Target: Conserved domain protein from Acidobacteriaceae (possibly one domain of it): MAIRLMEAWALLLYFDCLMRFGNFEKLYAAVRSCPRRQSSHADLDALCRAMDLACVFYFKRVLCLQRSAATAVMFRRQGYAADLVIGVQLLPFYSHAWVECNGRVVNDRPYVRDKFQVLERC

Starting design, an antibody Fv with VH and VL chains, each numbered sequentially: VH: QVQLVQSGAEVKKPGASVKVSCRASGYNIKYYAMHWVRQAPGQGLEWMGWSLAAAGVTNYTQKFQGRVTLTTDTSINTAYMELSRLRPDDTAVYYCARSTGPFNPFGGLDPWGQGTLVTVSS VL: QSVLTQPPSASGSPGQSVTISCTGTSNNIGGYDYVSWYQHHPGKAPKLMIYEVSKRPSGVPDRFSGSKSGNTASLTVSGLQAEDEADYYCNSAAEGDTVVFGGGTKLTVL

Folding the sequences together gives this model.
Amino acid sequence: MAIRLMEAWALLLYFDCLMRFGNFEKLYAAVRSCPRRQSSHADLDALCRAMDLACVFYFKRVLCLQRSAATAVMFRRQGYAADLVIGVQLLPFYSHAWVECNGRVVNDRPYVRDKFQVLERC
Amino acid sequence: QVQLVQSGAEVKKPGASVKVSCRASGYNIKYYAMHWVRQAPGQGLEWMGWSLAAAGVTNYTQKFQGRVTLTTDTSINTAYMELSRLRPDDTAVYYCARSTGPFNPFGGLDPWGQGTLVTVSS
Amino acid sequence: QSVLTQPPSASGSPGQSVTISCTGTSNNIGGYDYVSWYQHHPGKAPKLMIYEVSKRPSGVPDRFSGSKSGNTASLTVSGLQAEDEADYYCNSAAEGDTVVFGGGTKLTVL
């Protein structure tokens, strides 16, 4: 738990910095270039709980893109085939990001796939 | 360093079609909406439509429904506007312009291409 | 036949402030916070001055400001300078995922 919490928090900070000092394309490229490791060391539900807890202790509001990018990378470091998924609603414009693993939404409600039009996944 | 470079001026006869290209550099055209706007001599700016390649979505005014086609070739980072069944009152400068912010077609338009003069005369 | 109504002209002396209005309906300006303003000098491409009602892109002086109330958006140019003489267009997101422009305002610096 403590190691996973520290990893989750560090990833939240990393993507916060990419969003603040970079742009969407740099964040997206960072996630796309992250390889899936060959072995898993942690249960998926434990990883989700660690990320949820890291978000509670983060020093500012965690955005869905930040959280989902961090989650996708954390899952891949533990051997999971995780996708960062980006969906939108056009008018008024809202964007939302979540993570899917083996076709299942893992860090959000399952209905996000129906509510938003999926534009990209990596 | 974000730039949009349009194809050169065209002279067409009524009933013909024109296809104007807009080559983007400094960003990936797939993730940003592209707008097309025209200005007839002595007139104001007239919005024609937008396309978002990531979504496969296109929207345009009813005035141009059935005559305008907006396409994108992401492999060469280029957007196209084709206007068919040309009339003399289609004589105008045609601009492409990028919406700011990824995936959001309602951002500010920046940058603009240099414009393409299309002259339709009998 | 522009959807958004702008005055056809506006004027002011150097150093003064001028406000240009852009009036629409609840289906565009009144319903959404996606109003932009463009400066257009003849022979050049339009330049983005304000977006999302009041946001200023990098490189645009802070003497340009935007606001809206109800169905009317406003562009204010303070400290008028000679180079501000241009055509100014508003636009807005509109119902049906479309965009509409105003008819333009010719700003003259006296």

Every structure and every effect described here was computed, the effects resting on how a structure prediction model scored the interface; nothing was measured, and whether any of these designs truly binds is unknown.

## Trial 1: VH Ala54

The first swap put leucine in place of Ala54 in CDR-H2 of VH. Predicted affinity was essentially unchanged, so the starting design remained the incumbent. Ala54 had only grazed the target's Leu119 and Glu120, while Leu54 lay firmly against both. Elsewhere, VH Lys30 lost its salt bridge with Glu120, and the backbone of VH Asn28 lost its hydrogen bond to Glu25. The added greasy contact was probably offset by those polar losses.

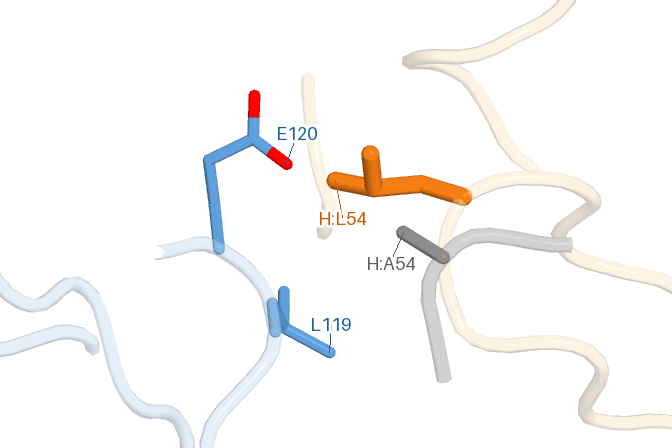
Leucine in place of VH Ala54, with the target's Leu119 and Glu120; the old side chain is gray, the new one orange and the target's residues blue. Each close-up shows one of several predicted models, with close polar atoms joined by dashes; the text follows the consensus of the predictions, so the two can differ.

## Trial 2: VH Asn28 and Phe103

Two VH swaps came together: tyrosine in place of Asn28 in CDR-H1 and valine in place of Phe103 in CDR-H3. Computed binding went down, and neither was kept. Phe103 had been in contact with Phe24, Ile86, Phe93, Leu119 and Glu120 of the target, and the backbone of Asn28 had bonded to Glu25. The model could place neither new side chain with confidence. Valine is smaller than phenylalanine and has no ring, so it probably filled that site less well, though the pair hides each swap's share.

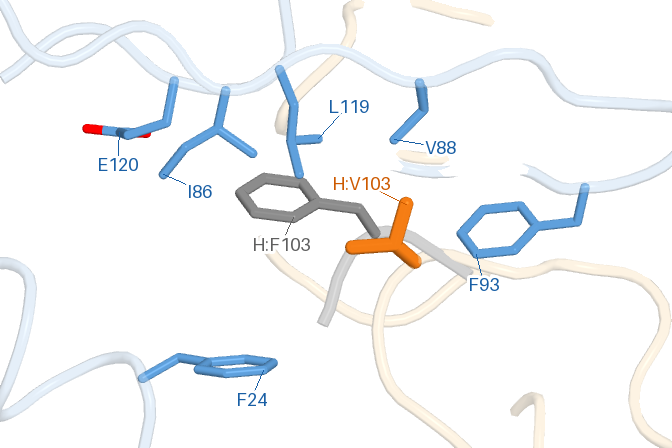
Valine in place of VH Phe103, with the target's Phe24, Ile86, Val88, Phe93, Leu119 and Glu120.

## Trial 3: VH Phe103 and VL Tyr34

Here proline stood in place of Phe103 in VH, and leucine in place of Tyr34 in CDR-L1 of VL. The pair was predicted to diminish binding severely, and the incumbent stood. Tyr34 had rested on the target's Leu91 and Pro92, and its side chain had hydrogen-bonded to the backbone of Phe93. Neither replacement settled into a reliable position. Both swaps removed an aromatic ring, a likely part of the cost, but the trial cannot divide the blame.

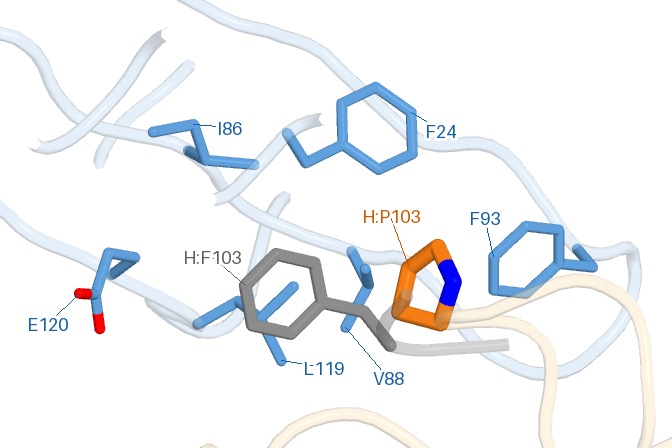
Proline in place of VH Phe103, with the target's Phe24, Ile86, Val88, Phe93, Leu119 and Glu120.

## Trial 4: VH Tyr31 and VL Asp97

Next came phenylalanine in place of Tyr31 in CDR-H1 of VH, with tyrosine in place of Asp97 in CDR-L3 of VL. Predicted affinity was higher, and this design became the incumbent. Tyr31 had touched the target's Tyr28 and Glu120 and hydrogen-bonded to Arg32. Phe31 gave up that bond, kept both contacts and added Phe24. In VL, Tyr97 reached Leu91 as well as Leu90, which Asp97 had already touched. Extra nonpolar contact may explain the gain, but neither swap can claim it alone.

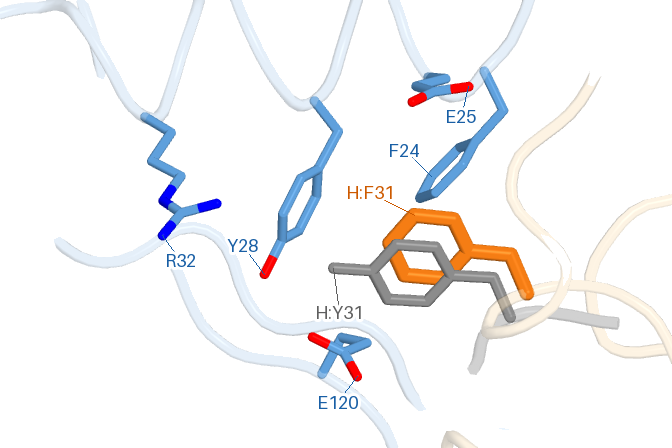
Phenylalanine in place of VH Tyr31, with the target's Phe24, Glu25, Tyr28, Arg32 and Glu120.

## Trial 5: VH Trp50 and VL Tyr34

Leucine in place of Trp50 in CDR-H2 of VH was paired with isoleucine in place of Tyr34 in VL. Computed binding fell, and both were dropped. Trp50 had touched the target's Leu90 only lightly in this incumbent, and Leu50 made no lasting contact at all. Ile34 kept just a faint touch on Leu91, losing Pro92 and the hydrogen bond to the backbone of Phe93. Isoleucine has no polar group on its side chain to replace that bond, a plausible part of the loss.

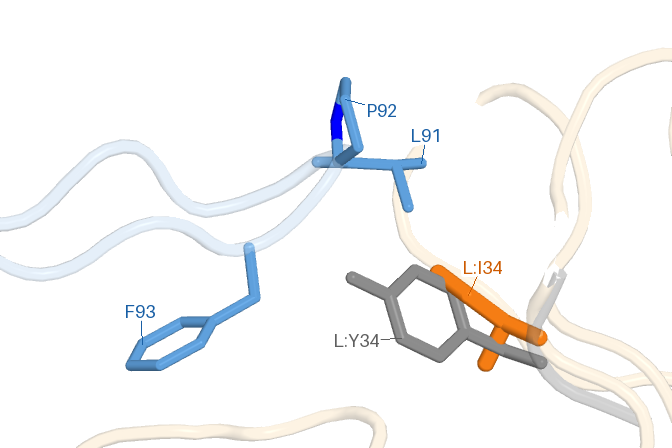
Isoleucine in place of VL Tyr34, with the target's Leu91, Pro92 and Phe93.

## Trial 6: VH Pro102

A single swap, phenylalanine in place of Pro102 in CDR-H3 of VH, was predicted to diminish binding. The incumbent was retained. Both the old and the new side chain lay against the target's Phe24, so the direct contact survived. The neighbours fared less well: VH Phe103 came away from Phe24, and VH Phe106 came away from Leu90. Those nonpolar losses probably outweighed whatever the new ring offered.

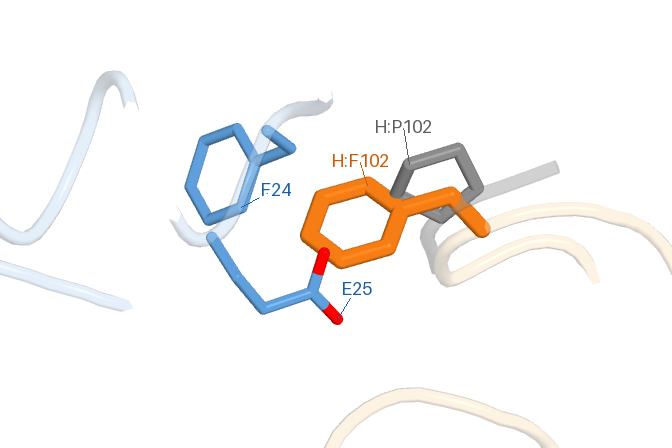
Phenylalanine in place of VH Pro102, with the target's Phe24 and Glu25.

## Trial 7: VH Ala55

With valine in place of Ala55 in CDR-H2 of VH, predicted affinity was far lower, and the swap was discarded. Ala55 had sat against Leu119, on one of the target's strands. Val55 had no dependable placement. Both residues are nonpolar, so greasiness alone cannot account for the drop; the likelier issue is valine's extra bulk where a very small side chain had fitted.

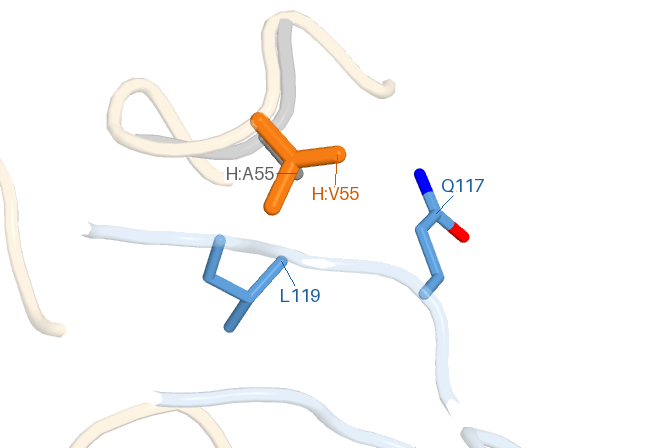
Valine in place of VH Ala55, with the target's Gln117 and Leu119.

## Trial 8: VH Phe106 and VL Tyr34

This time leucine took the place of Phe106 in CDR-H3 of VH, and aspartate the place of Tyr34 in VL. A large drop in computed binding followed, and the incumbent was unchanged. Phe106 had covered the target's Leu90 and Leu91, next to the loop residues served by Tyr34. Neither new side chain was placed with confidence. Aspartate's negative charge is a poor substitute for a ring beside Leu91 and Pro92, which may have contributed, though the two effects remain tangled.

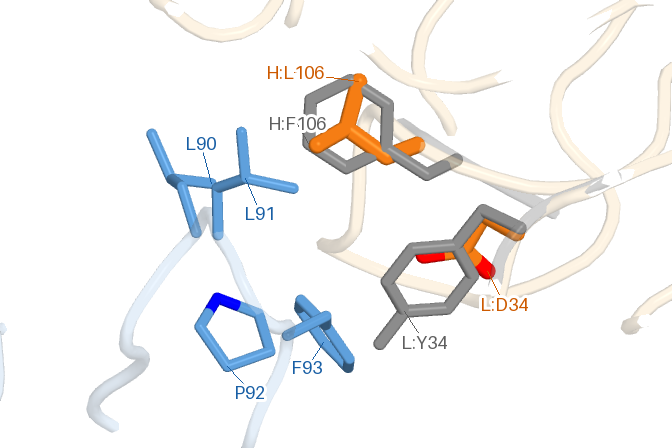
Aspartate in place of VL Tyr34 and leucine in place of VH Phe106, laid onto the earlier design's pose, with the target's Leu90, Leu91, Pro92 and Phe93.

## Trial 9: VH Asn104

Lysine in place of Asn104, in CDR-H3 of VH, was predicted to weaken binding, so Asn104 stayed. Asparagine had rested on the target's Phe93, and lysine did the same. The recorded difference lay next door, where VH Phe106 lost its contact with Leu90. Lysine is longer and carries a charge, and it may have disturbed the nonpolar packing around it.

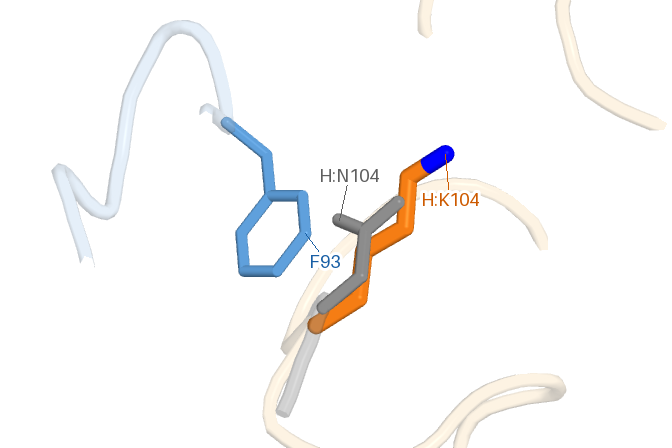
Lysine in place of VH Asn104, with the target's Phe93.

## Trial 10: VH Phe106 and VL Tyr34

Histidine in place of VH Phe106 was combined with phenylalanine in place of VL Tyr34. Predicted affinity dropped steeply, and neither swap went forward. The contacts of Phe106 with Leu90 and Leu91 were no longer reliably modelled, nor were those of Tyr34 with Leu91, Pro92 and the backbone of Phe93. Phe34 keeps the ring but lacks the hydroxyl, so it could not have replaced the side-chain hydrogen bond. Histidine is also more polar than the phenylalanine it replaced, and either change could have done the damage.

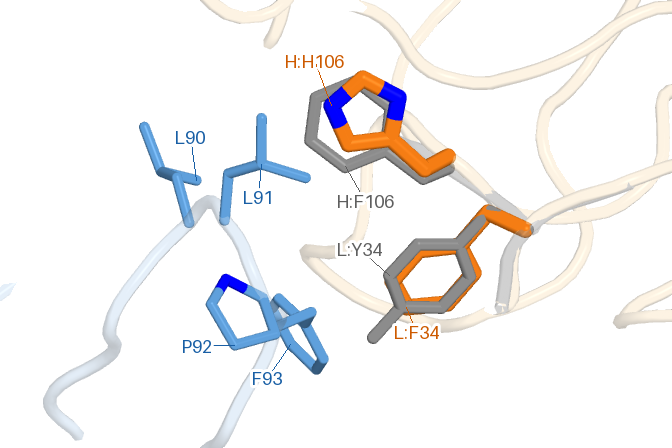
Phenylalanine in place of VL Tyr34 and histidine in place of VH Phe106, laid onto the earlier design's pose, with the target's Leu90, Leu91, Pro92 and Phe93.

## Trial 11: VH Phe31 and VL Ala94

Valine replaced two residues at once, standing in place of Phe31 in VH and of Ala94 in CDR-L3 of VL. The model expected weaker binding, and the incumbent held. Phe31 had been packed against the target's Phe24, Tyr28 and Glu120, whereas Val31 merely brushed Phe24 and Glu25. At VL position 94, the slight touch on Leu91 was the same before and after. The smaller, ringless side chain at position 31 is therefore the likelier culprit, though the swaps were not separated.

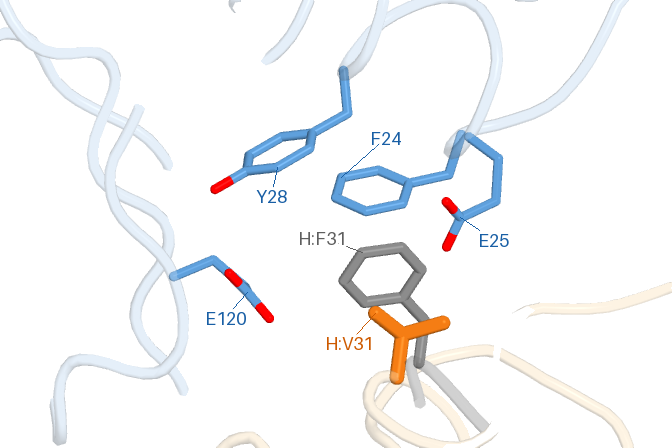
Valine in place of VH Phe31, with the target's Phe24, Glu25, Tyr28 and Glu120.

## Trial 12: VH Ala54 and VL Tyr97

Lysine in place of VH Ala54 arrived with aspartate in place of VL Tyr97, which restored the residue the starting design had there. Computed binding went up, and the pair defined a new incumbent. The direct contacts actually shrank: Lys54 skimmed only Leu119, and Asp97 touched Leu90 but not Leu91. Around them, VH Trp50 settled on Leu90 and VH Leu52 on Leu119, while VH Phe103 left Phe93. Those nonpolar gains may have helped, but the contacts do not show which swap mattered.

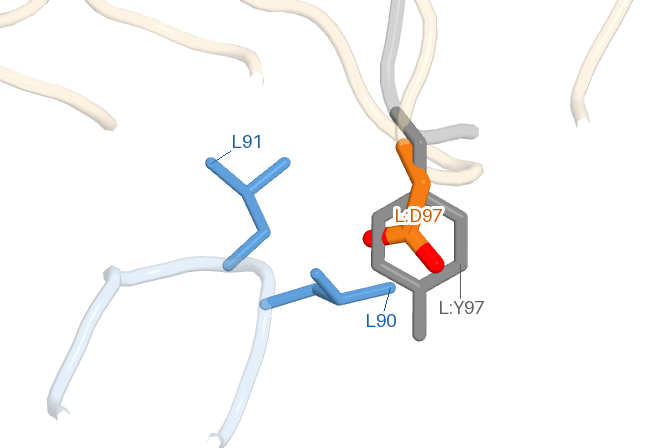
Aspartate in place of VL Tyr97, with the target's Leu90 and Leu91.

## Trial 13: VH Tyr27

Glutamate in place of Tyr27, in CDR-H1 of VH, lowered predicted affinity, and the incumbent kept its tyrosine. Tyr27 had only a marginal touch on the target's Glu25; Glu27 had similarly slight ones on Asn23 and Glu25. VH Phe103 even regained Phe93, which was not enough to compensate. Placing a negative charge near the target's own negative Glu25 probably caused repulsion.

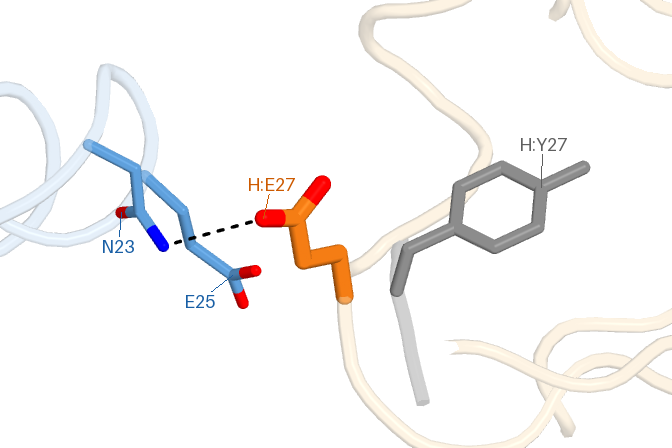
Glutamate in place of VH Tyr27, with the target's Asn23 and Glu25.

## Trial 14: VH Phe103

Methionine in place of VH Phe103, tested alone, was predicted to cut binding sharply, and it was not adopted. Phe103 had contacted the target's Phe24, Ile86, Leu119 and Glu120. Met103 kept three of these, traded Ile86 for Phe93, and so touched just as many residues. The tally of neighbours does not explain so large a loss. Methionine is nonpolar but flexible and not aromatic, which suggests that the rigid ring itself mattered here.

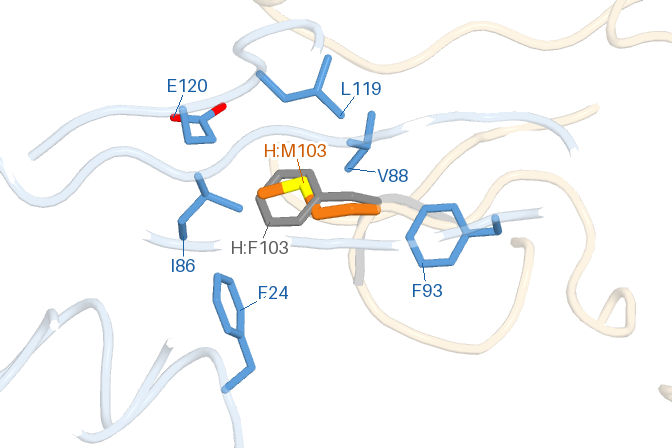
Methionine in place of VH Phe103, with the target's Phe24, Ile86, Val88, Phe93, Leu119 and Glu120.

## Trial 15: VH Ala55 and Asn104

Leucine in place of Ala55 and histidine in place of Asn104, both in VH, went in together. Predicted affinity was much lower, and both were rejected. In this incumbent Ala55 had no steady contact with the target, while Leu55 packed against Leu119. His104 stayed on Phe93, as Asn104 had. On paper the contacts improved, so they do not explain the result; leucine's bulk at a position held by alanine is one possible reason.

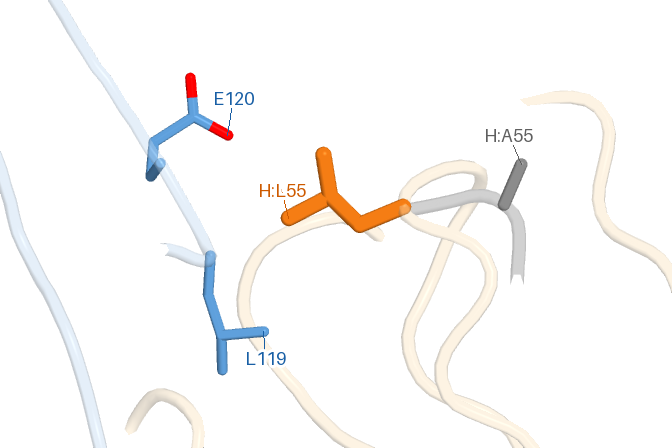
Leucine in place of VH Ala55, with the target's Leu119 and Glu120.

## Trial 16: VH Phe103 and Asn104

Methionine in place of Phe103 was tried again, now beside histidine in place of Asn104, both in VH. Computed binding went down, though less than with methionine alone, and the incumbent survived. Met103 held Phe24, Leu119 and Glu120 but lost Ile86, and His104 again lay on Phe93. Losing the ring at 103 remains a reasonable explanation for the drop. Why histidine should have softened it is not evident from the contacts.

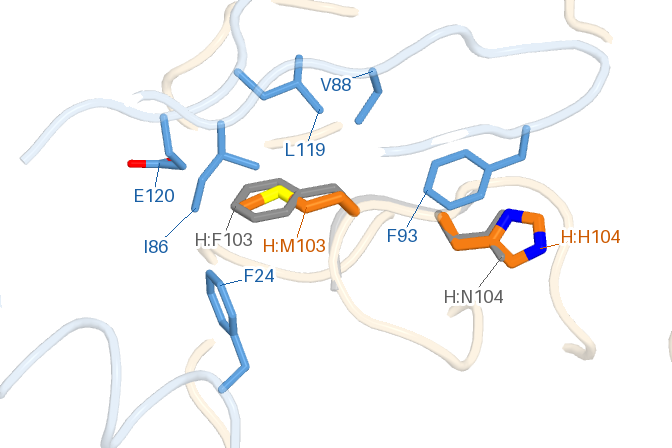
Methionine in place of VH Phe103 and histidine in place of VH Asn104, with the target's Phe24, Ile86, Val88, Phe93, Leu119 and Glu120.

## Trial 17: VH Pro102

Tyrosine in place of VH Pro102 was predicted to boost binding, and the design carrying it became the incumbent. Pro102 had touched only the target's Phe24; Tyr102 covered Phe24 and Glu25. VH Val57 also gained Gln117, while the backbone of VH Asn28 lost its hydrogen bond to Glu25. Tyrosine pairs an aromatic ring with a polar hydroxyl, a mix that plausibly suits a phenylalanine beside a charged residue.

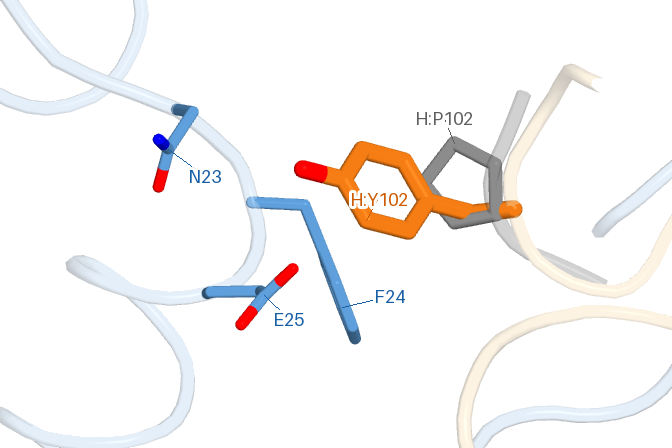
Tyrosine in place of VH Pro102, with the target's Asn23, Phe24 and Glu25.

## The final design

The last incumbent was the best overall, with predicted affinity far higher than the starting design's. It differs by three VH swaps, Phe31, Lys54 and Tyr102; its VL is the original.

Final design: VH: QVQLVQSGAEVKKPGASVKVSCRASGYNIKFYAMHWVRQAPGQGLEWMGWSLAKAGVTNYTQKFQGRVTLTTDTSINTAYMELSRLRPDDTAVYYCARSTGYFNPFGGLDPWGQGTLVTVSS VL: QSVLTQPPSASGSPGQSVTISCTGTSNNIGGYDYVSWYQHHPGKAPKLMIYEVSKRPSGVPDRFSGSKSGNTASLTVSGLQAEDEADYYCNSAAEGDTVVFGGGTKLTVL

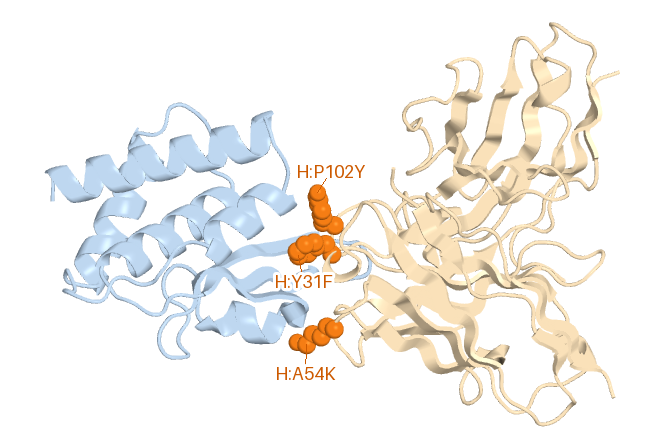
The whole final complex, target pale blue and binder pale orange, with the side chains that differ from the start as orange spheres.

## What this target wants from a binder

The predictions favor an aromatic core from VH against the target's Phe24 and its neighbours. Position 103 wants phenylalanine: methionine alone was costly, and valine and proline fell short in pairs. Position 31 appears to prefer phenylalanine to valine, though its swaps always had partners. At 102, tyrosine raised predicted affinity and phenylalanine lowered it, in slightly different backgrounds, so a ring alone is not enough.

Near the target's Leu119, VH position 55 should stay small, since valine alone was very costly and leucine failed in a pair. Position 54 is more tolerant: leucine changed little, and lysine sits in the best design, where it hydrogen-bonds to the backbone of Val118.

The target's loop from Leu90 to Phe93 seems to want VH Phe106 and VL Tyr34, a ring plus a hydrogen bond to the backbone of Phe93. Every replacement at either position lowered predicted affinity, but always in company, so this lesson is tentative. Asparagine at VH 104 looks safer than lysine, while histidine was never tested alone.

Charge deserves care. VH Lys30 forms a salt bridge with the target's Glu120 in the final model, despite lying near Arg32, whereas a glutamate at VH 27, close to Glu25, is best avoided.